Nanobody substitutions against EIF1AD

The target is the probable RNA-binding protein EIF1AD from Bemisia tabaci: MTEPTAEQKIVKILSGKGNYLHEAELPDKTKFLISMPSKFRRNVWIKNGDFVIVDPIKEGNKVKGEISKVLTKDYIKYLRTANCWPEEFDEVKNEVSNRPPIEDSYSSSSSSDSE

The starting nanobody, numbered sequentially rather than by an antibody scheme: QVQLQESGGGLVQAGGSLRLSCAASGGTISTYNMAWFRQAPGKAREFAAGIYGDSGITDYEDSVKGRFTISRDNAKNTMYLQMNSLKPEDTAVYYCAAVEDGIWIPLNRLSNYDYWGKGTQVTVSS

Predicted structure:
């Protein structure tokens, strides 16, 4: 497992577009088309919500990148440990920073001690 | 230098439809990234819909997705926002925005746009 290079981008798959193209987004919500290279087409399946590493295409018209690697759960865990994982991809809707204790979760965990 | 002018705003009842236009002059906008932003009374200006110039990929704020459709007519140098199933909370001044340099930037950031229209009022009554 290797870290992304300075030019590579970690992106989230949004939808398939046929012809081995996918719509993807960056952590900042920038959207673009990426291609699945022929070496992966027979052996690799990706779903909406999966994450991939892409190589940017400099001369691409509509297609801005090519998939270099499909990220498994273990690979994502490695990237978190290496401090290379974008936090934006872990955000839950309406998440407050530092996730302060919420009474619902706290009352659930402390109900065994004090009624 | 590109100048943008919105039109098509007005008063409409809830459930109704309006089509906004953003006409450009002083330059061709066929490859620009473009967007509609809206500002309700007492609120910050917020993203509604956008379109990338090179790919045609669109993006929508969640509250308008499925009801609003952004499109472009390059022959008329004009962008449109078709607004269907309008709700009172859609009441706002609607602004069109454009930027020539669009690679690797999100559509939903105010600071990414160089050219702005003066706005058109949309009012949706109950």
């Amino acid at each position: 497992m290797t870290e992304p290079t300075a030019e590579q981008k970690i992106v989230k798959i949004l939808s398939g577009k046929g012809n081995y193209l996918h719509e993807a987004e960056l952590p900042d919500k920038t959207k673009f088309l990426i291609s699945m290279p022929s070496k992966f087409r027979r052996n690799v399946w990706i779903k909406n919500g999966d994450f991939v590493i892409v190589d940017p295409i400099k001369e691409g018209n509509k297609v801005k990148g090519e998939i270099s690697k499909v990220l498994t759960k273990d690979y994502i865990k490695y990237l978190r440990t290496a401090n290379c994982w974008p936090e934006e991809f872990d955000e839950v809707k309406n998440e407050v920073s530092n996730r302060p204790p919420i009474e619902d979760s706290y009352s659930s965990s402390s109900s065994s001690d004090s009624e | 230098q590109v100048q943008l002018q919105e039109s098509g705003g007005g008063l409409v009842q809830a459930g109704g439809s309006l089509r906004l236009s953003c006409a450009a002059s002083g330059g061709t906008i066929s490859t620009y990234n473009m967007a509609w932003f809206r500002q309700a009374p007492g609120k910050a200006r917020e993203f509604a819909a956008g379109i990338y110039g090179d790919s045609g990929i669109t993006d929508y704020e969640d509250s308008v997705k499925g009801r609003f459709t952004i499109s472009r007519d390059n022959a008329k140098n004009t962008m449109y926002l078709q607004m269907n199933s309008l709700k009172p909370e859609d009441t706002a001044v609607y602004y069109c925005a454009a930027v020539e340099d669009g690679i690797w930037i999100p559509l939903n950031r105010l600071s990414n746009y160089d050219y702005w229209g003066k706005g058109t009022q949309v009012t949706v009554s109950s």

All structures and outcomes here come from computed predictions, and no affinity has been measured.

1. Could I105->V in CDR3 strengthen binding? No, predicted binding stays about level. I105 hydrogen-bonds to target T30 through its backbone, whereas the smaller V105 only grazes T30. Neither the extra carbon nor that bond appears decisive. The starting design remains the template, the best design so far.

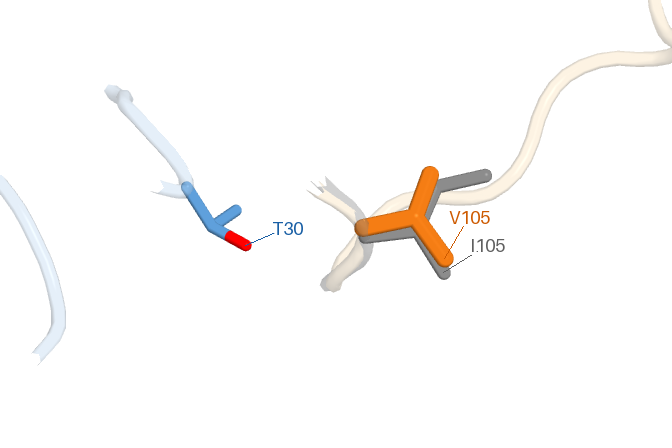
I105->V beside target T30, with the old side chain gray, the new one orange and target residues blue. Each close-up shows one of several predicted models, with close polar atoms joined by dashes; the text goes by what most predictions agree on, which may be fewer bonds.

2. Does binding go down after Y52->F in CDR2? Yes, it is predicted to go down. Y52 rests against target K31, a strand residue, and hydrogen-bonds to its backbone. Phenylalanine keeps the ring but lacks the hydroxyl, and the candidate has no reliable pose. The hydroxyl probably helps anchor CDR2, and the template keeps its tyrosine.

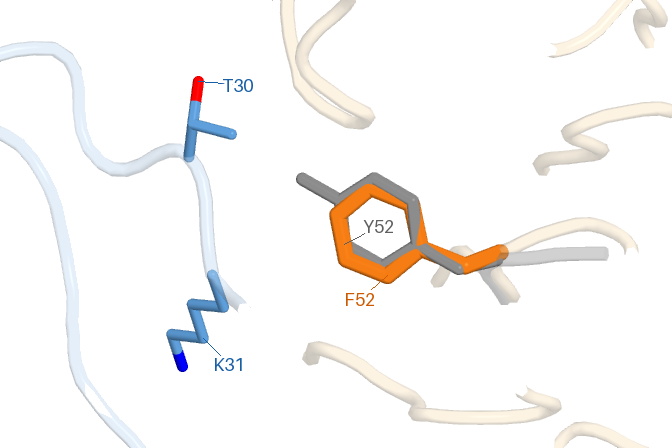
Y52->F near target T30 and K31, overlaid on the template's pose.

3. Does the candidate with D54->E in CDR2 and L107->V in CDR3 retain less affinity than the template? No, its predicted affinity is far higher. D54 forms a salt bridge with target K64, while the longer E54 lies against target loop residues N61 and K62. Position 107 has no steady contact before or after. The pose shifts: binder D101 takes over the salt bridge to K64, I103 settles against target P56, and P106 moves from target D28 to T30. This new seating may explain the gain, though neither substitution is tested alone. Both enter the template.

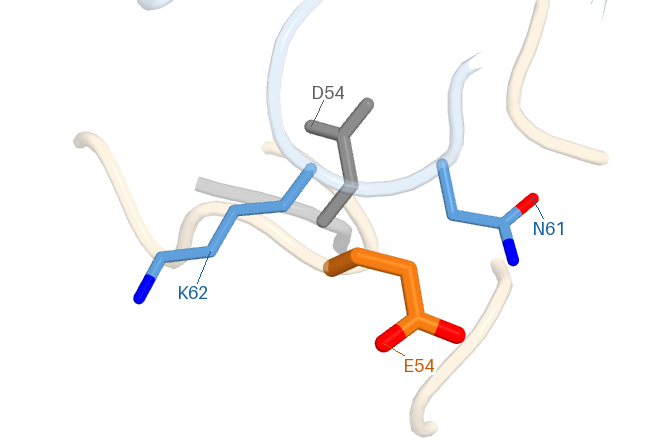
D54->E near target N61 and K62, with the earlier binder overlaid on the candidate's pose.

4. Could R109->T and S111->L in CDR3 improve binding? No, they are predicted to reduce it greatly. In the template, R109 only brushes target D28, and binder S111 has no lasting contact. The candidate loses a positive charge and gains a hydrophobic side chain, and no dependable pose emerges. Such sparse contacts do not explain the drop. The template stands.

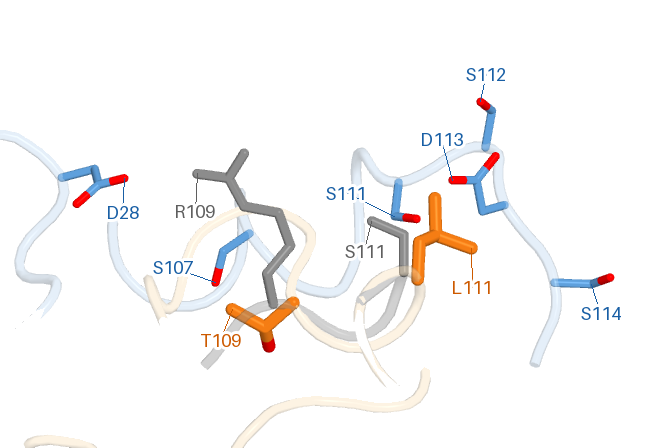
Binder R109->T and S111->L on the template's pose, with target D28, S107 and S111 through S114.

5. Does binding weaken after T58->Q and D59->Q in CDR2? Yes, predicted binding falls sharply. T58 hardly reaches target K31, but D59 lies against it and forms a salt bridge. Neutral glutamine cannot supply that charge pairing, and the candidate's placement is uncertain. Losing D59 is a plausible cause, although the two effects cannot be separated. Neither substitution is kept.

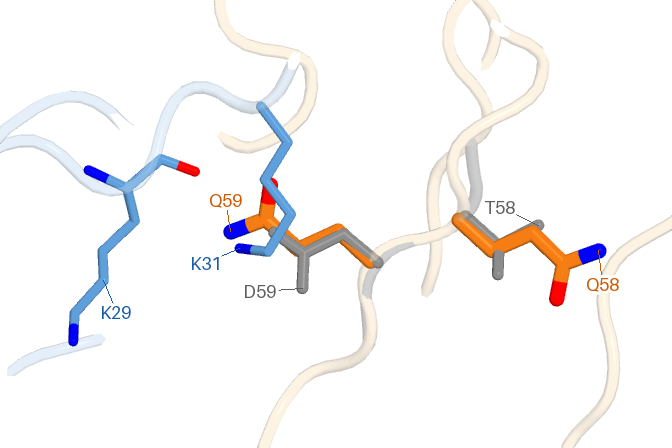
T58->Q and D59->Q near target K29 and K31, overlaid on the template's pose.

6. Does the candidate with W104->Q in CDR3 hold less affinity than the template? Yes, far less, by prediction. W104 fits among target K9, L26, F32, P56 and K64, where hydrophobic side chains and the carbon stems of lysines suit a broad aromatic ring. Glutamine is smaller and polar, and no convincing pose is found with it. This single substitution points to W104 as an anchor, and the template retains it.

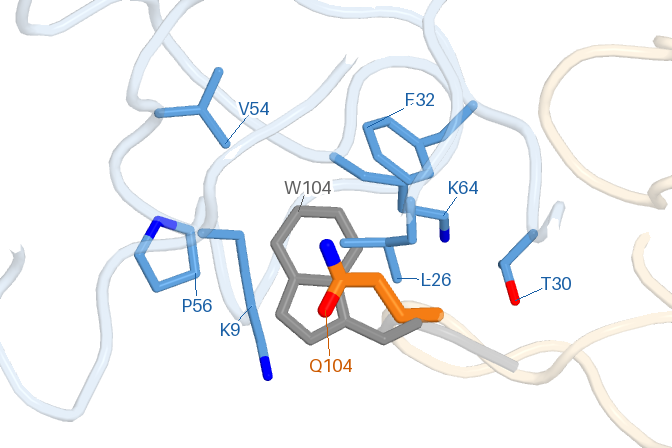
W104->Q on the template's pose, among target K9, L26, T30, F32, V54, P56 and K64.

7. Could S55->G in CDR2 and W104->F in CDR3 boost binding? No, a large loss is predicted, with no reliable pose. Glycine removes the side chain at position 55, which rests on target L33, and makes the backbone more flexible. Phenylalanine remains aromatic but may cover too little of the surface that W104 spans. Either could be responsible, and both are dropped.

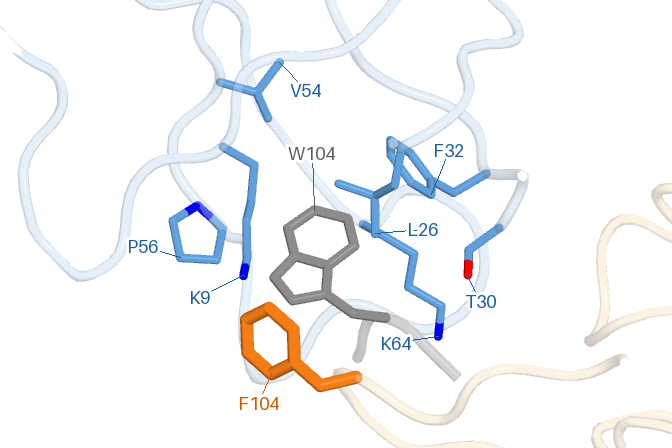
W104->F overlaid on the template's pose, with target K9, L26, T30, F32, V54, P56 and K64.

8. Does binding go down after N108->Y in CDR3? No, it is predicted to go up instead. N108 has no steady contact with the target, whereas Y108 hydrogen-bonds to the backbone of target D28, in a loop. Tyrosine's longer reach probably adds an attachment that asparagine cannot make. This candidate becomes the template, carrying E54, V107 and Y108.

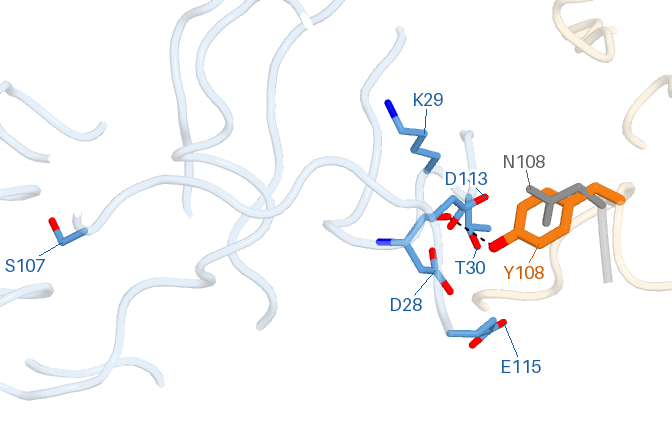
N108->Y with target D28, K29, T30, S107, D113 and E115.

9. Does the candidate with D59->W in CDR2 and W104->F in CDR3 retain less affinity than the template? Yes, its modelled affinity is much lower, and its pose is unresolved. A bulky neutral ring replaces the acid that pairs with target K31, while a smaller ring replaces the tryptophan beside target L26 and F32. Two contact sites are disturbed at once, so the share of each is unknown. The template is unchanged.

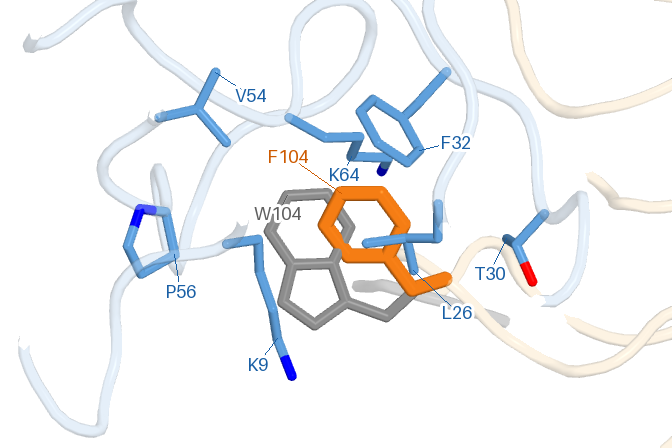
W104->F on the template's pose, surrounded by target K9, L26, T30, F32, V54, P56 and K64.

10. Could G102->D and R109->K in CDR3 strengthen binding? No, they are expected to weaken it. Like glycine, D102 only skims target K64, so the added acid gains no salt bridge. K109 keeps the positive charge but loses arginine's faint contact with target D28. These small differences hardly explain the loss, though replacing glycine may restrict the loop's shape. Neither is carried forward.

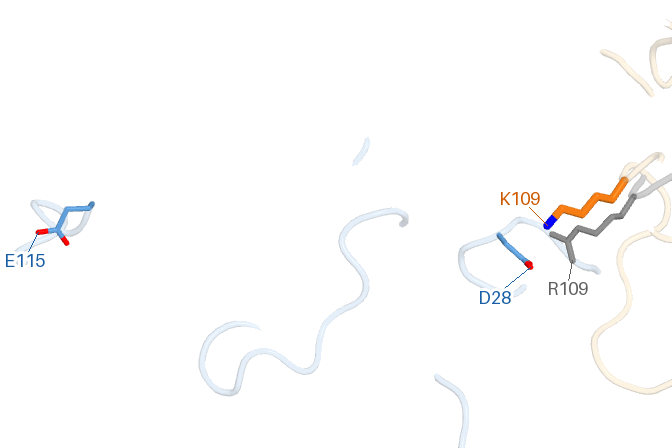
R109->K with target D28 and E115.

11. Does binding fall after D59->E in CDR2 and G102->L in CDR3? Yes, the prediction shows a steep fall and no trustworthy pose. Glutamate preserves the charge that pairs with target K31, but its extra length may spoil the geometry. Leucine adds bulk where glycine just grazes target K64. Both candidates that replace G102 fare worse, but each has a second substitution, so the cause stays open. The template stands.

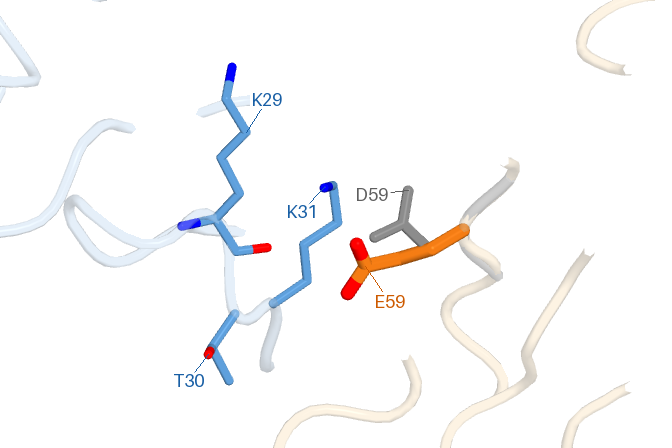
D59->E near target K29, T30 and K31, overlaid on the template's pose.

12. Does the candidate with T58->S in CDR2 hold less affinity than the template? No, it is predicted to hold about the same. Both residues make only glancing contact with target K31, so threonine's methyl group seems dispensable. The pose shifts, bringing binder Y52 against target T30, and W104 trades its packing against target K64 for a hydrogen bond to that residue's backbone. With no clear gain, the template keeps T58.

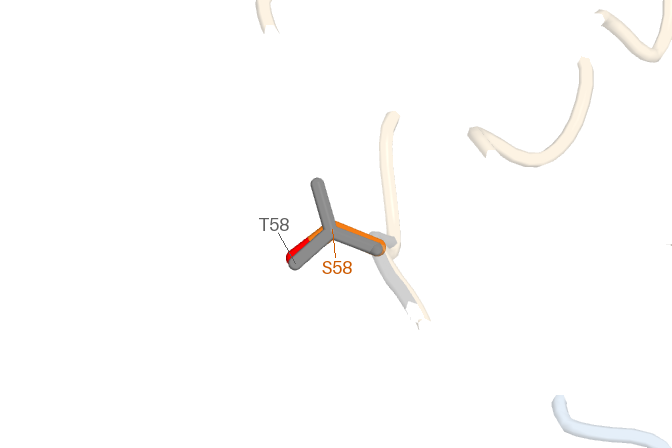
T58->S, with no target residue close enough to be drawn.

13. Could I57->V in CDR2 improve binding? No, it is predicted to weaken binding greatly. I57 lies across target strand residues E23, K31, F32 and L33. Valine, one carbon shorter, still meets three of them but loses F32, and the pose shifts. Isoleucine's full length appears necessary to fill this site, in contrast to position 105, where the same swap makes little difference. I57 stays.

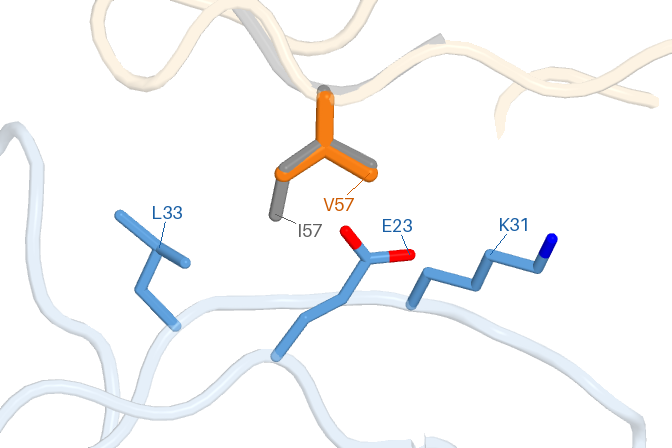
I57->V with target E23, K31 and L33, the earlier binder overlaid on the candidate's pose.

14. Does binding decline after Y52->F in CDR2 and R109->K in CDR3? Yes, a large decline is predicted, and the binder cannot be placed reliably. Y52->F again removes the hydroxyl that probably bonds to the backbone of target K31, a substitution already unfavorable alone in candidate 2. R109->K alters a residue at the fringe of target D28 and may add to the loss, but it is never tested by itself. Both are dropped.

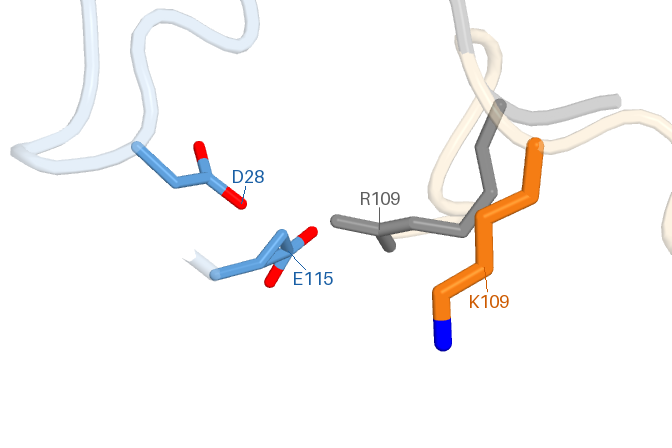
R109->K on the template's pose, with target D28 and E115.

15. Does the candidate with S55->G in CDR2 and P106->S in CDR3 retain less affinity than the template? Yes, its computed affinity is far lower, with no settled pose. In the template, S55 touches target L33 and P106 rests on target T30. Both substitutions trim these contact residues and free the backbone, which could loosen both loops. Their separate effects are unknown, and neither is kept.

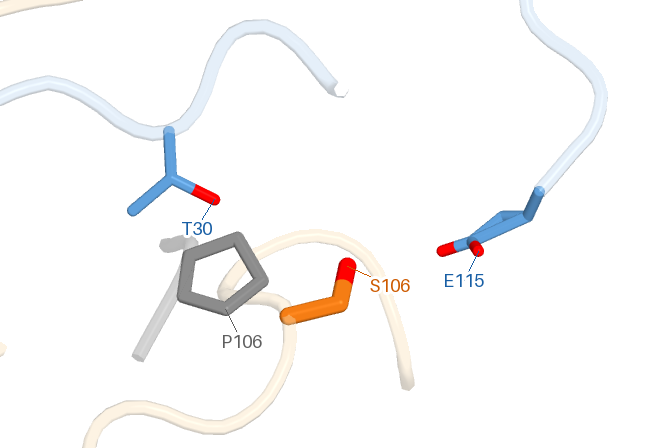
P106->S with target T30 and E115, overlaid on the template's pose.

The best design overall is candidate 8, which carries D54->E, L107->V and N108->Y. It has a confidently modelled interface and is predicted to bind far better than the starting nanobody.

Its sequence is: QVQLQESGGGLVQAGGSLRLSCAASGGTISTYNMAWFRQAPGKAREFAAGIYGESGITDYEDSVKGRFTISRDNAKNTMYLQMNSLKPEDTAVYYCAAVEDGIWIPVYRLSNYDYWGKGTQVTVSS

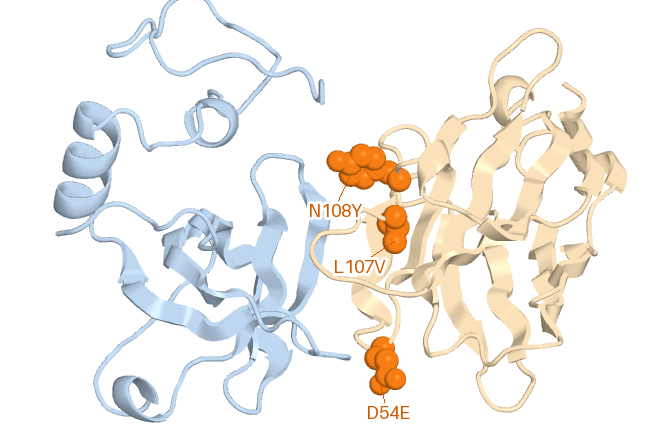
The final complex, with the target pale blue, the binder pale orange and the side chains that differ from the start shown as orange spheres.

The predictions favor a binder that grips the target's strands with both CDR2 and CDR3. Single substitutions give the clearest support to tryptophan at 104 against the patch around target L26 and F32, isoleucine at 57 reaching target F32, and tyrosines at 52 and 108 bonding to the backbone of target K31 and D28.

Around these, the favored design pairs binder D59 and D101 with target K31 and K64, and sets E54, introduced together with V107, against target N61 and K62. Binder S55, I103 and P106 rest on target L33, P56 and T30, respectively. The individual importance of these residues is less certain.

The predictions argue against shortening I57, removing the hydroxyl of Y52 or putting a smaller polar residue at 104. On the weaker evidence of paired substitutions, they also discourage phenylalanine at 104 and replacing S55, D59, G102, P106 or R109. Valine at 105 and serine at 58 appear tolerated but bring no predicted gain.